Researcher: The target is a HEPN domain-containing protein from the Parcubacteria group.

Target sequence: MPKLDVPTKTINKSQYKNYLQKANEFFSAMRDAYLDEIWNAVALNAVHAAVSANDAFCTYHYGVRCVSPKHADAVKLLISLSKDEETKKNSTHLAWLINRKNLVEYEARLFTAKEAETATKHAERFLRWVKSKLS

Starting binder sequence: MSESQRKYQDDVKENFEIGMNANSGDKELQEIFTETMKILSKPDITIEEMIALFDEKIEILLEAYE

Predicted structure:
Amino acid sequence: MPKLDVPTKTINKSQYKNYLQKANEFFSAMRDAYLDEIWNAVALNAVHAAVSANDAFCTYHYGVRCVSPKHADAVKLLISLSKDEETKKNSTHLAWLINRKNLVEYEARLFTAKEAETATKHAERFLRWVKSKLS
Amino acid sequence: MSESQRKYQDDVKENFEIGMNANSGDKELQEIFTETMKILSKPDITIEEMIALFDEKIEILLEAYE
């Protein structure tokens, strides 16, 4: 196990299925909120879907999960564990989602329709990539 | 700058540092991100400027990894 700067918990690799189920459920809720034009719910479910997908990825391949209260550490963990270019590319989707969620939480802002649309695209691309790595 | 704006500034700067460390062998990206970090460190930077710089970073990285 490489030494990590991010707090993690060792997890039985088979638990990845639970994180993937959560990711799929959040993604479905995101799509439903989009149809209802509830932009804040879209964006927050997009973030939860991506974070859950990241937990599935890290659990499946490395038997660890990020337990940091700071969501940005999830990105740091992902690219620390897997150094390939494909992982770096797809980590940008997770990074965007977390950054925009933090902004809205820090500044008490509302997500716009445009931001919600962008969030759904990032969440879809990230979840799709993670699923391709779990088979 | 407000406390919440400083927290966001710190988050954006940390994200750039993560990206720089992950791409340490790419001198062009290092120069671009180093210059951007100088702009991000200005005490009078606005939220709108930070949003724009972050979104630009994402586009640069996605293009570089194509």
């Amino acid at each position: 196990m490489p030494k990590l700067d991010v707090p993690t918990k060792t997890i039985n690799k088979s638990q990845y299925k639970n994180y993937l189920q959560k990711a799929n459920e959040f993604f479905s809720a995101m799509r439903d909120a989009y149809l209802d034009e509830i932009w804040n719910a879209v964006a927050l479910n997009a973030v939860h879907a991506a974070v859950s997908a990241n937990d599935a990825f890290c659990t499946y391949h490395y038997g660890v999960r990020c337990v940091s209260p700071k969501h940005a550490d999830a990105v740091k963990l992902l690219i620390s564990l897997s150094k390939d270019e494909e992982t770096k590319k797809n980590s940008t989707h997770l990074a965007w989602l977390i950054n925009r969620k933090n902004l809205v939480e820090y500044e008490a802002r509302l997500f716009t329709a445009k931001e919600a649309e962008t969030a759904t695209k990032h969440a879809e691309r990230f979840l799709r990539w993670v699923k391709s790595k779990l088979s | 700058m407000s406390e919440s704006q400083r927290k966001y500034q710190d988050d954006v700067k940390e994200n750039f540092e993560i990206g720089m460390n992950a791409n340490s062998g790419d001198k062009e990206l290092q120069e671009i991100f180093t210059e951007t970090m100088k702009i991000l460190s200005k005490p009078d930077i606005t939220i709108e400027e930070m949003i724009a710089l972050f979104d630009e970073k994402i586009e640069i990285l996605l293009e570089a990894y194509e």

Modeller: Every structure and binding verdict here comes from computation rather than experiment.

Researcher: How does p.Glu17Arg + p.Phe54His in the binder fare?

Modeller: It is disfavored by the calculation, so the starting design remains the current lead. Binder Phe54 lies against target Ala95, Trp96 and Asn99, whereas histidine keeps only Asn99, adding a hydrogen bond to it. Losing nonpolar contact probably hurts, although the substitutions are not separated. Neither residue at binder position 17 steadily touches the target.

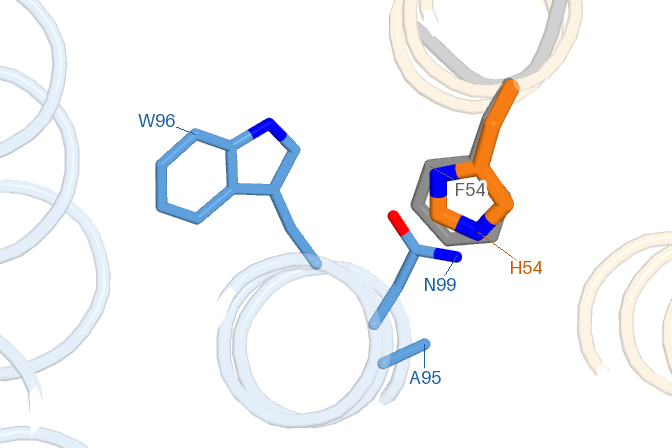
Binder p.Phe54His near target Ala95, Trp96 and Asn99, with the old side chain gray, the new one orange and target residues blue. Each close-up shows one of several predicted models, with close polar atoms joined by dashes; only those that persist from model to model count as bonds in the text.

Researcher: What about p.Lys7Tyr + p.Ala22Trp?

Modeller: The calculation strongly disfavors it. In the current lead, binder Lys7 rests on target Tyr106, and the backbone of binder Ala22 hydrogen-bonds to target Lys88. The variant cannot be placed reliably, so its contacts offer no explanation.

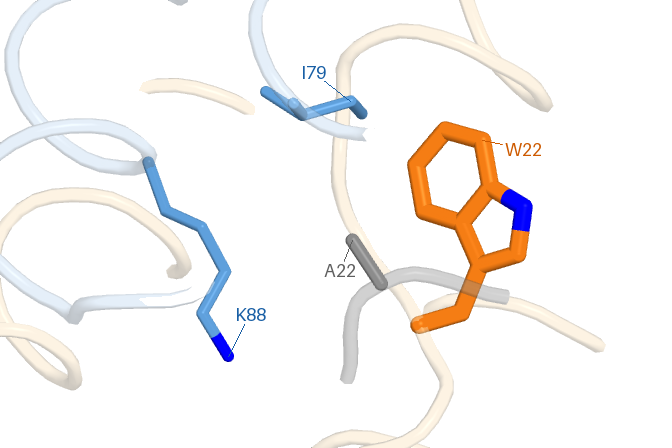
Binder p.Ala22Trp, overlaid on the earlier pose, near target Ile79 and Lys88.

Researcher: And p.Lys7Tyr + p.Tyr65Arg?

Modeller: This is heavily disfavored too, with no trustworthy binding geometry. Binder Tyr65 normally lies along target Glu85, Lys88 and Lys89. Those lysines might repel arginine, but p.Lys7Tyr, shared with the previous variant, could equally be responsible.

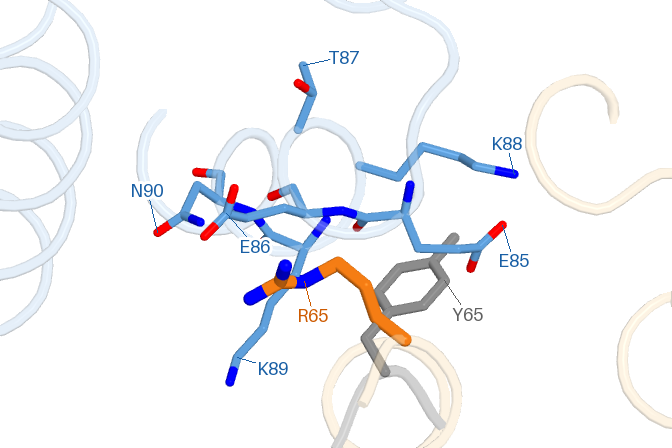
Binder p.Tyr65Arg, overlaid on the earlier pose, near target Glu85, Lys88 and Lys89.

Researcher: What happens with p.Lys7Asp + p.Ile51Leu?

Modeller: It is disfavored by a wide margin. The substitutions alter the side chains meeting target Tyr106 and Leu103, respectively. Aspartate is shorter than lysine, and leucine branches differently from isoleucine, so either might spoil the fit, but the variant's placement is uncertain.

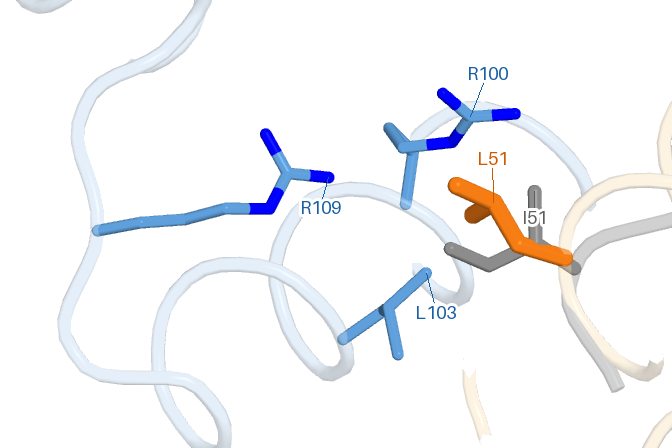
Binder p.Ile51Leu near target Arg100, Leu103 and Arg109.

Researcher: How does p.Glu14Leu + p.Leu61Lys compare?

Modeller: The calculation sharply disfavors the pair and finds no dependable arrangement. Leucine cannot form binder Glu14's salt bridge to target Lys70, and lysine brings charge to where binder Leu61 meets target Thr92. Either could contribute.

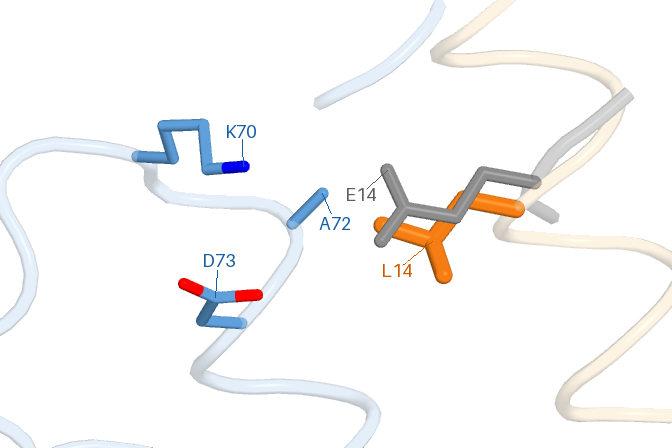
Binder p.Glu14Leu near target Lys70, Ala72 and Asp73.

Researcher: What does p.Leu61Phe do?

Modeller: It is disfavored. Phenylalanine touches target Thr92 as leucine does, but binder Phe54 loses contact with target Ala95. The bulkier ring may disturb packing further along the helix.

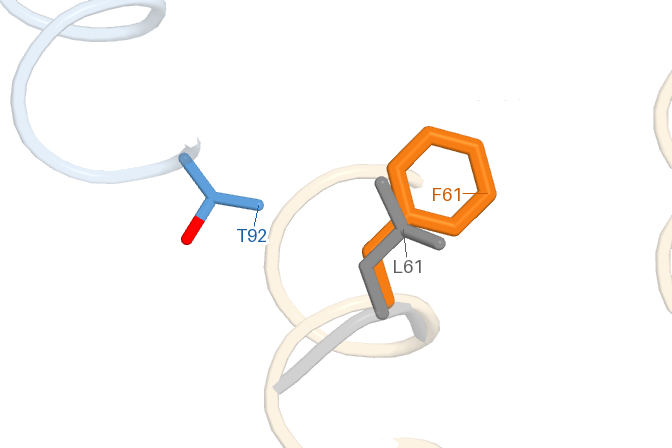
Binder p.Leu61Phe beside target Thr92.

Researcher: And p.Lys7Glu + p.Val12Ile?

Modeller: The calculation disfavors this variant. Binder position 7 still rests on target Tyr106, and binder position 12 still only grazes target Asn99, so the contacts leave the result unexplained.

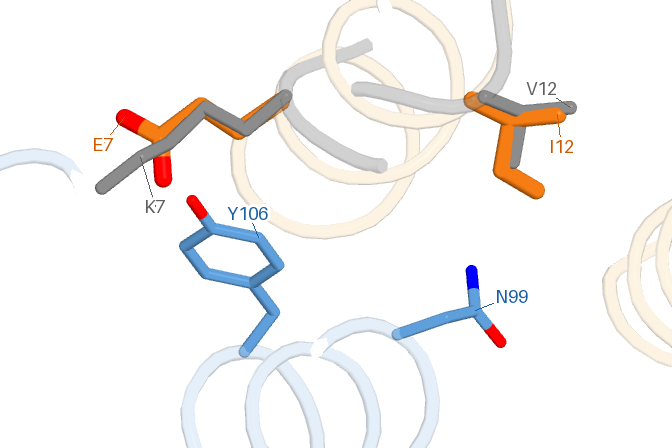
Binder p.Lys7Glu + p.Val12Ile near target Asn99 and Tyr106.

Researcher: What about p.Ser4Gly?

Modeller: It is favored by the calculation and becomes the current lead. Binder Ser4 sits against target Tyr106 and hydrogen-bonds to target Glu107, while glycine hardly reaches either. Instead, binder Ser2 and the backbone of binder Gln5 bond to that glutamate. Removing the side chain may let the start of the first helix settle differently, even though binder Ile18 loses contact with target Lys76 and Ile79.

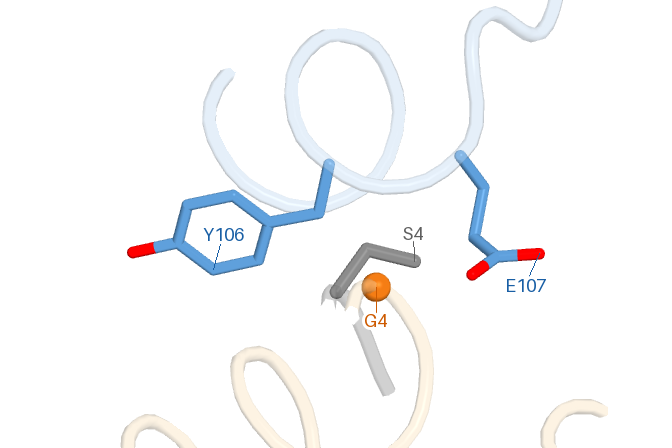
Binder p.Ser4Gly near target Tyr106 and Glu107.

Researcher: On that background, how does p.Tyr8Ile fare?

Modeller: It is strongly disfavored. Binder Tyr8 hydrogen-bonds to target Asn99 and nestles against it and target Leu103. Isoleucine lacks the ring and hydroxyl, which probably both help here, though no reliable model of the new contacts emerges.

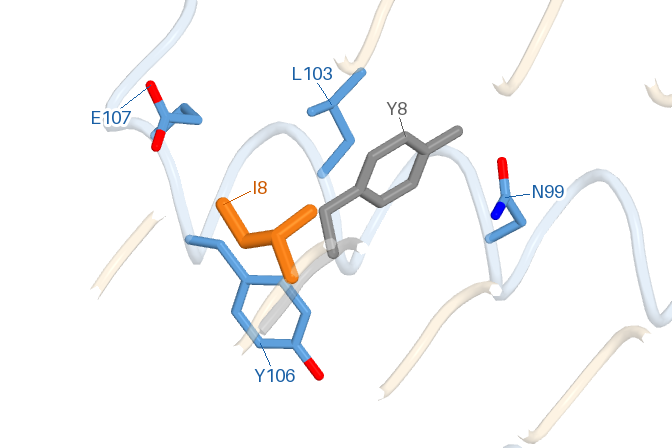
Binder p.Tyr8Ile, overlaid on the earlier pose, near target Asn99, Leu103, Tyr106 and Glu107.

Researcher: And p.Asn15Asp?

Modeller: The calculation is essentially indifferent, so asparagine stays. Both side chains merely brush target Ala95, which may be why the added charge matters little.

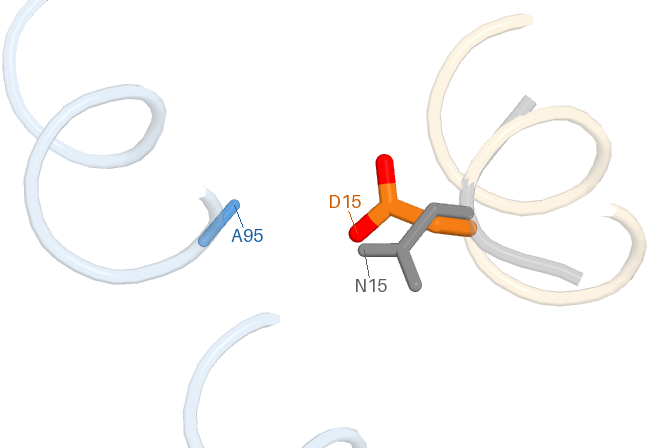
Binder p.Asn15Asp beside target Ala95.

Researcher: What happens with p.Asp11Glu + p.Phe54His?

Modeller: That combination is heavily disfavored. Binder Asp11 hydrogen-bonds to target Asn102 and Tyr106, while the longer glutamate holds only Asn102. Binder His54 again gives up target Ala95 and Trp96. Both losses plausibly matter, but neither substitution appears alone.

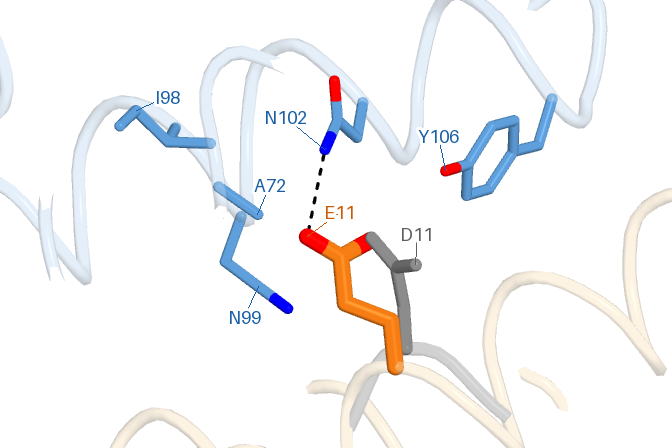
Binder p.Asp11Glu near target Asn99, Asn102 and Tyr106.

Researcher: How does p.Leu62Gln compare?

Modeller: It comes out about level, and the current lead is unchanged. Leucine touches target Lys89, whereas glutamine leans on target Thr92 and hydrogen-bonds to it. Binder Ile58 meanwhile loses target Trp96, so gains and losses may cancel.

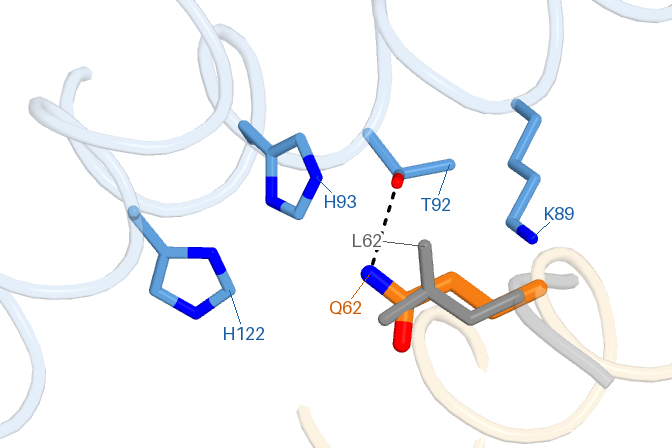
Binder p.Leu62Gln near target Lys89, Thr92, His93 and His122.

Researcher: What about p.Gly4Ala + p.Glu48Phe?

Modeller: The calculation strongly disfavors it. Alanine presses against target Tyr106 and Glu107, and the hydrogen bonds from binder Ser2 and Gln5 to that glutamate vanish. This fits the idea that a side chain at binder position 4 gets in the way. However, binder Glu48's faint contact with target Arg109 also disappears, so alanine cannot take sole blame.

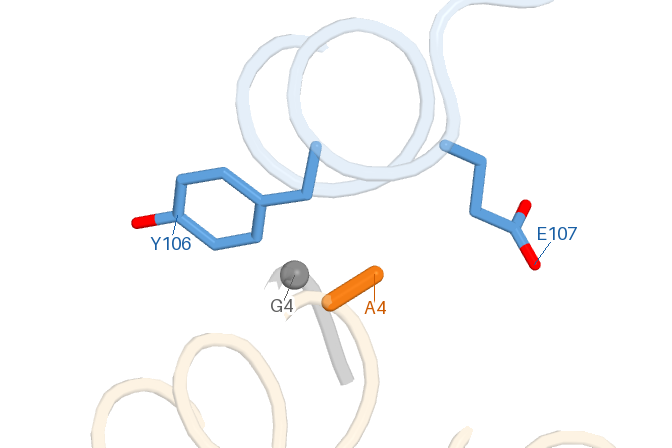
Binder p.Gly4Ala near target Tyr106 and Glu107.

Researcher: And p.Lys7Glu + p.Glu14Ala?

Modeller: This variant is disfavored. Binder Glu7 keeps contact with target Tyr106, but alanine removes the salt bridge to target Lys70, and binder Tyr65 loses target Glu85. The missing bridge is a plausible cost, though p.Lys7Glu also occurs in an earlier disfavored pair.

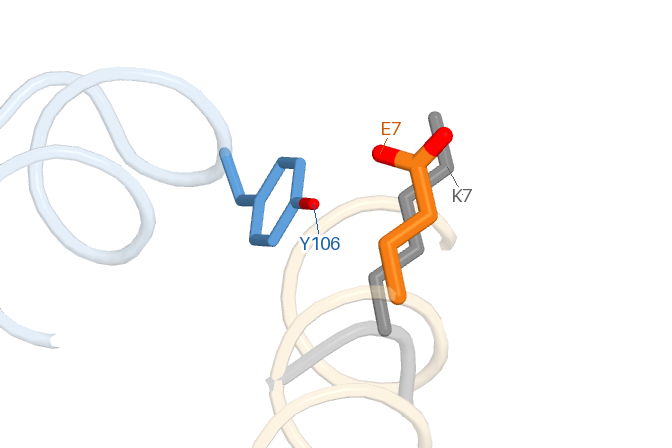
Binder p.Lys7Glu beside target Tyr106.

Researcher: What does p.Gly19Tyr + p.Leu62Gln do?

Modeller: The calculation favors it, and both substitutions enter the current lead. Binder Gly19 makes no lasting contact, but tyrosine reaches target Val75, Thr92 and Ala95 and hydrogen-bonds to target Ser91, including its backbone. Binder Ile18 also regains target Lys76 and Ile79. As before, binder Gln62 bonds to target Thr92, and binder Ile58 loses target Trp96. Since p.Leu62Gln alone is neutral, tyrosine probably drives the gain, its ring covering nonpolar surface while its hydroxyl finds a polar partner.

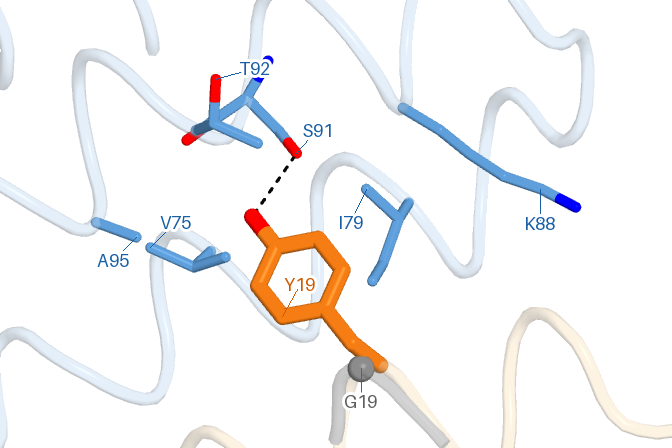
Binder p.Gly19Tyr near target Val75, Ser91, Thr92 and Ala95.

Researcher: How does p.Glu66Ser fare?

Modeller: It is neither favored nor disfavored, so glutamate stays. Either residue, at the binder's tail, only skims target Lys89.

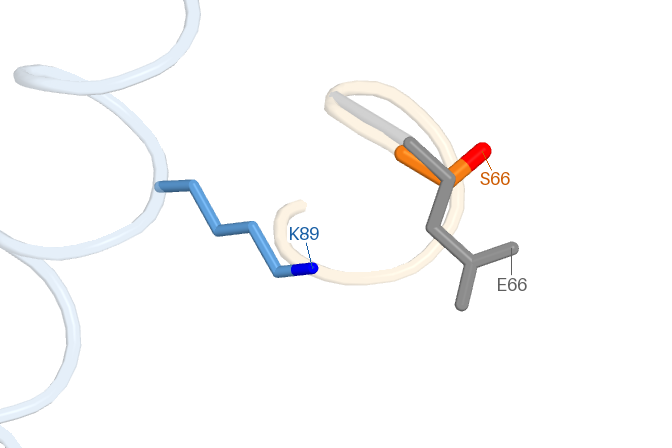
Binder p.Glu66Ser beside target Lys89.

Researcher: Which design is best overall?

Modeller: The one carrying p.Ser4Gly + p.Gly19Tyr + p.Leu62Gln. It is favored over the start, and its interface is confidently predicted.

Final binder sequence: MSEGQRKYQDDVKENFEIYMNANSGDKELQEIFTETMKILSKPDITIEEMIALFDEKIEILQEAYE

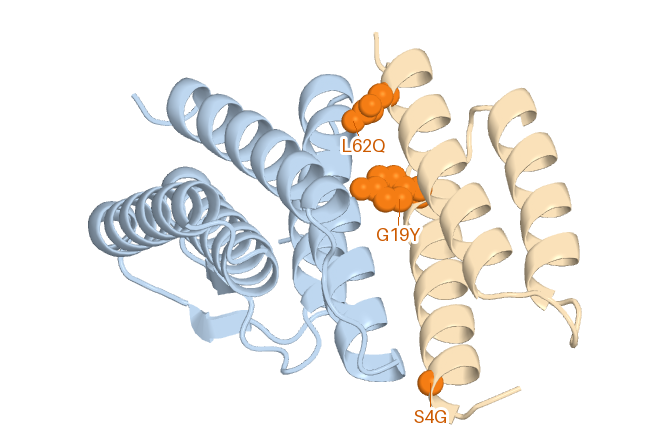
The whole final complex, with the target pale blue, the binder pale orange and side chains that differ from the start as orange spheres.

Researcher: What does this target want from a binder?

Modeller: On the binder's first helix, the predictions favor tyrosines that combine packing with hydrogen bonding: position 8 against target Asn99 and Leu103, and position 19 against target Val75, Ser91, Thr92 and Ala95. They favor glycine at position 4, apparently letting nearby binder residues reach target Glu107. On evidence from paired substitutions, they also support keeping binder Lys7 on target Tyr106, the short binder Asp11 at target Asn102 and Tyr106, and an acidic position 14 opposite target Lys70.

On the third helix, the favored design is largely hydrophobic. Binder Ile47 and Ile51 cover target Leu103, binder Phe54 meets target Ala95 and Trp96, and binder Ile58 and Leu61 meet target Thr92. Binder Tyr65 lies along target Lys88 and Lys89, while binder Asp55, never varied, forms a salt bridge with target Arg100.

The predictions argue against isoleucine at binder position 8 and phenylalanine at 61. Less conclusively, they discourage histidine at 54, positive charge at 61 or 65, and replacing binder Lys7. Binder positions 15, 62 and 66 tolerate the polar substitutions considered, with no clear predicted gain from any of them alone.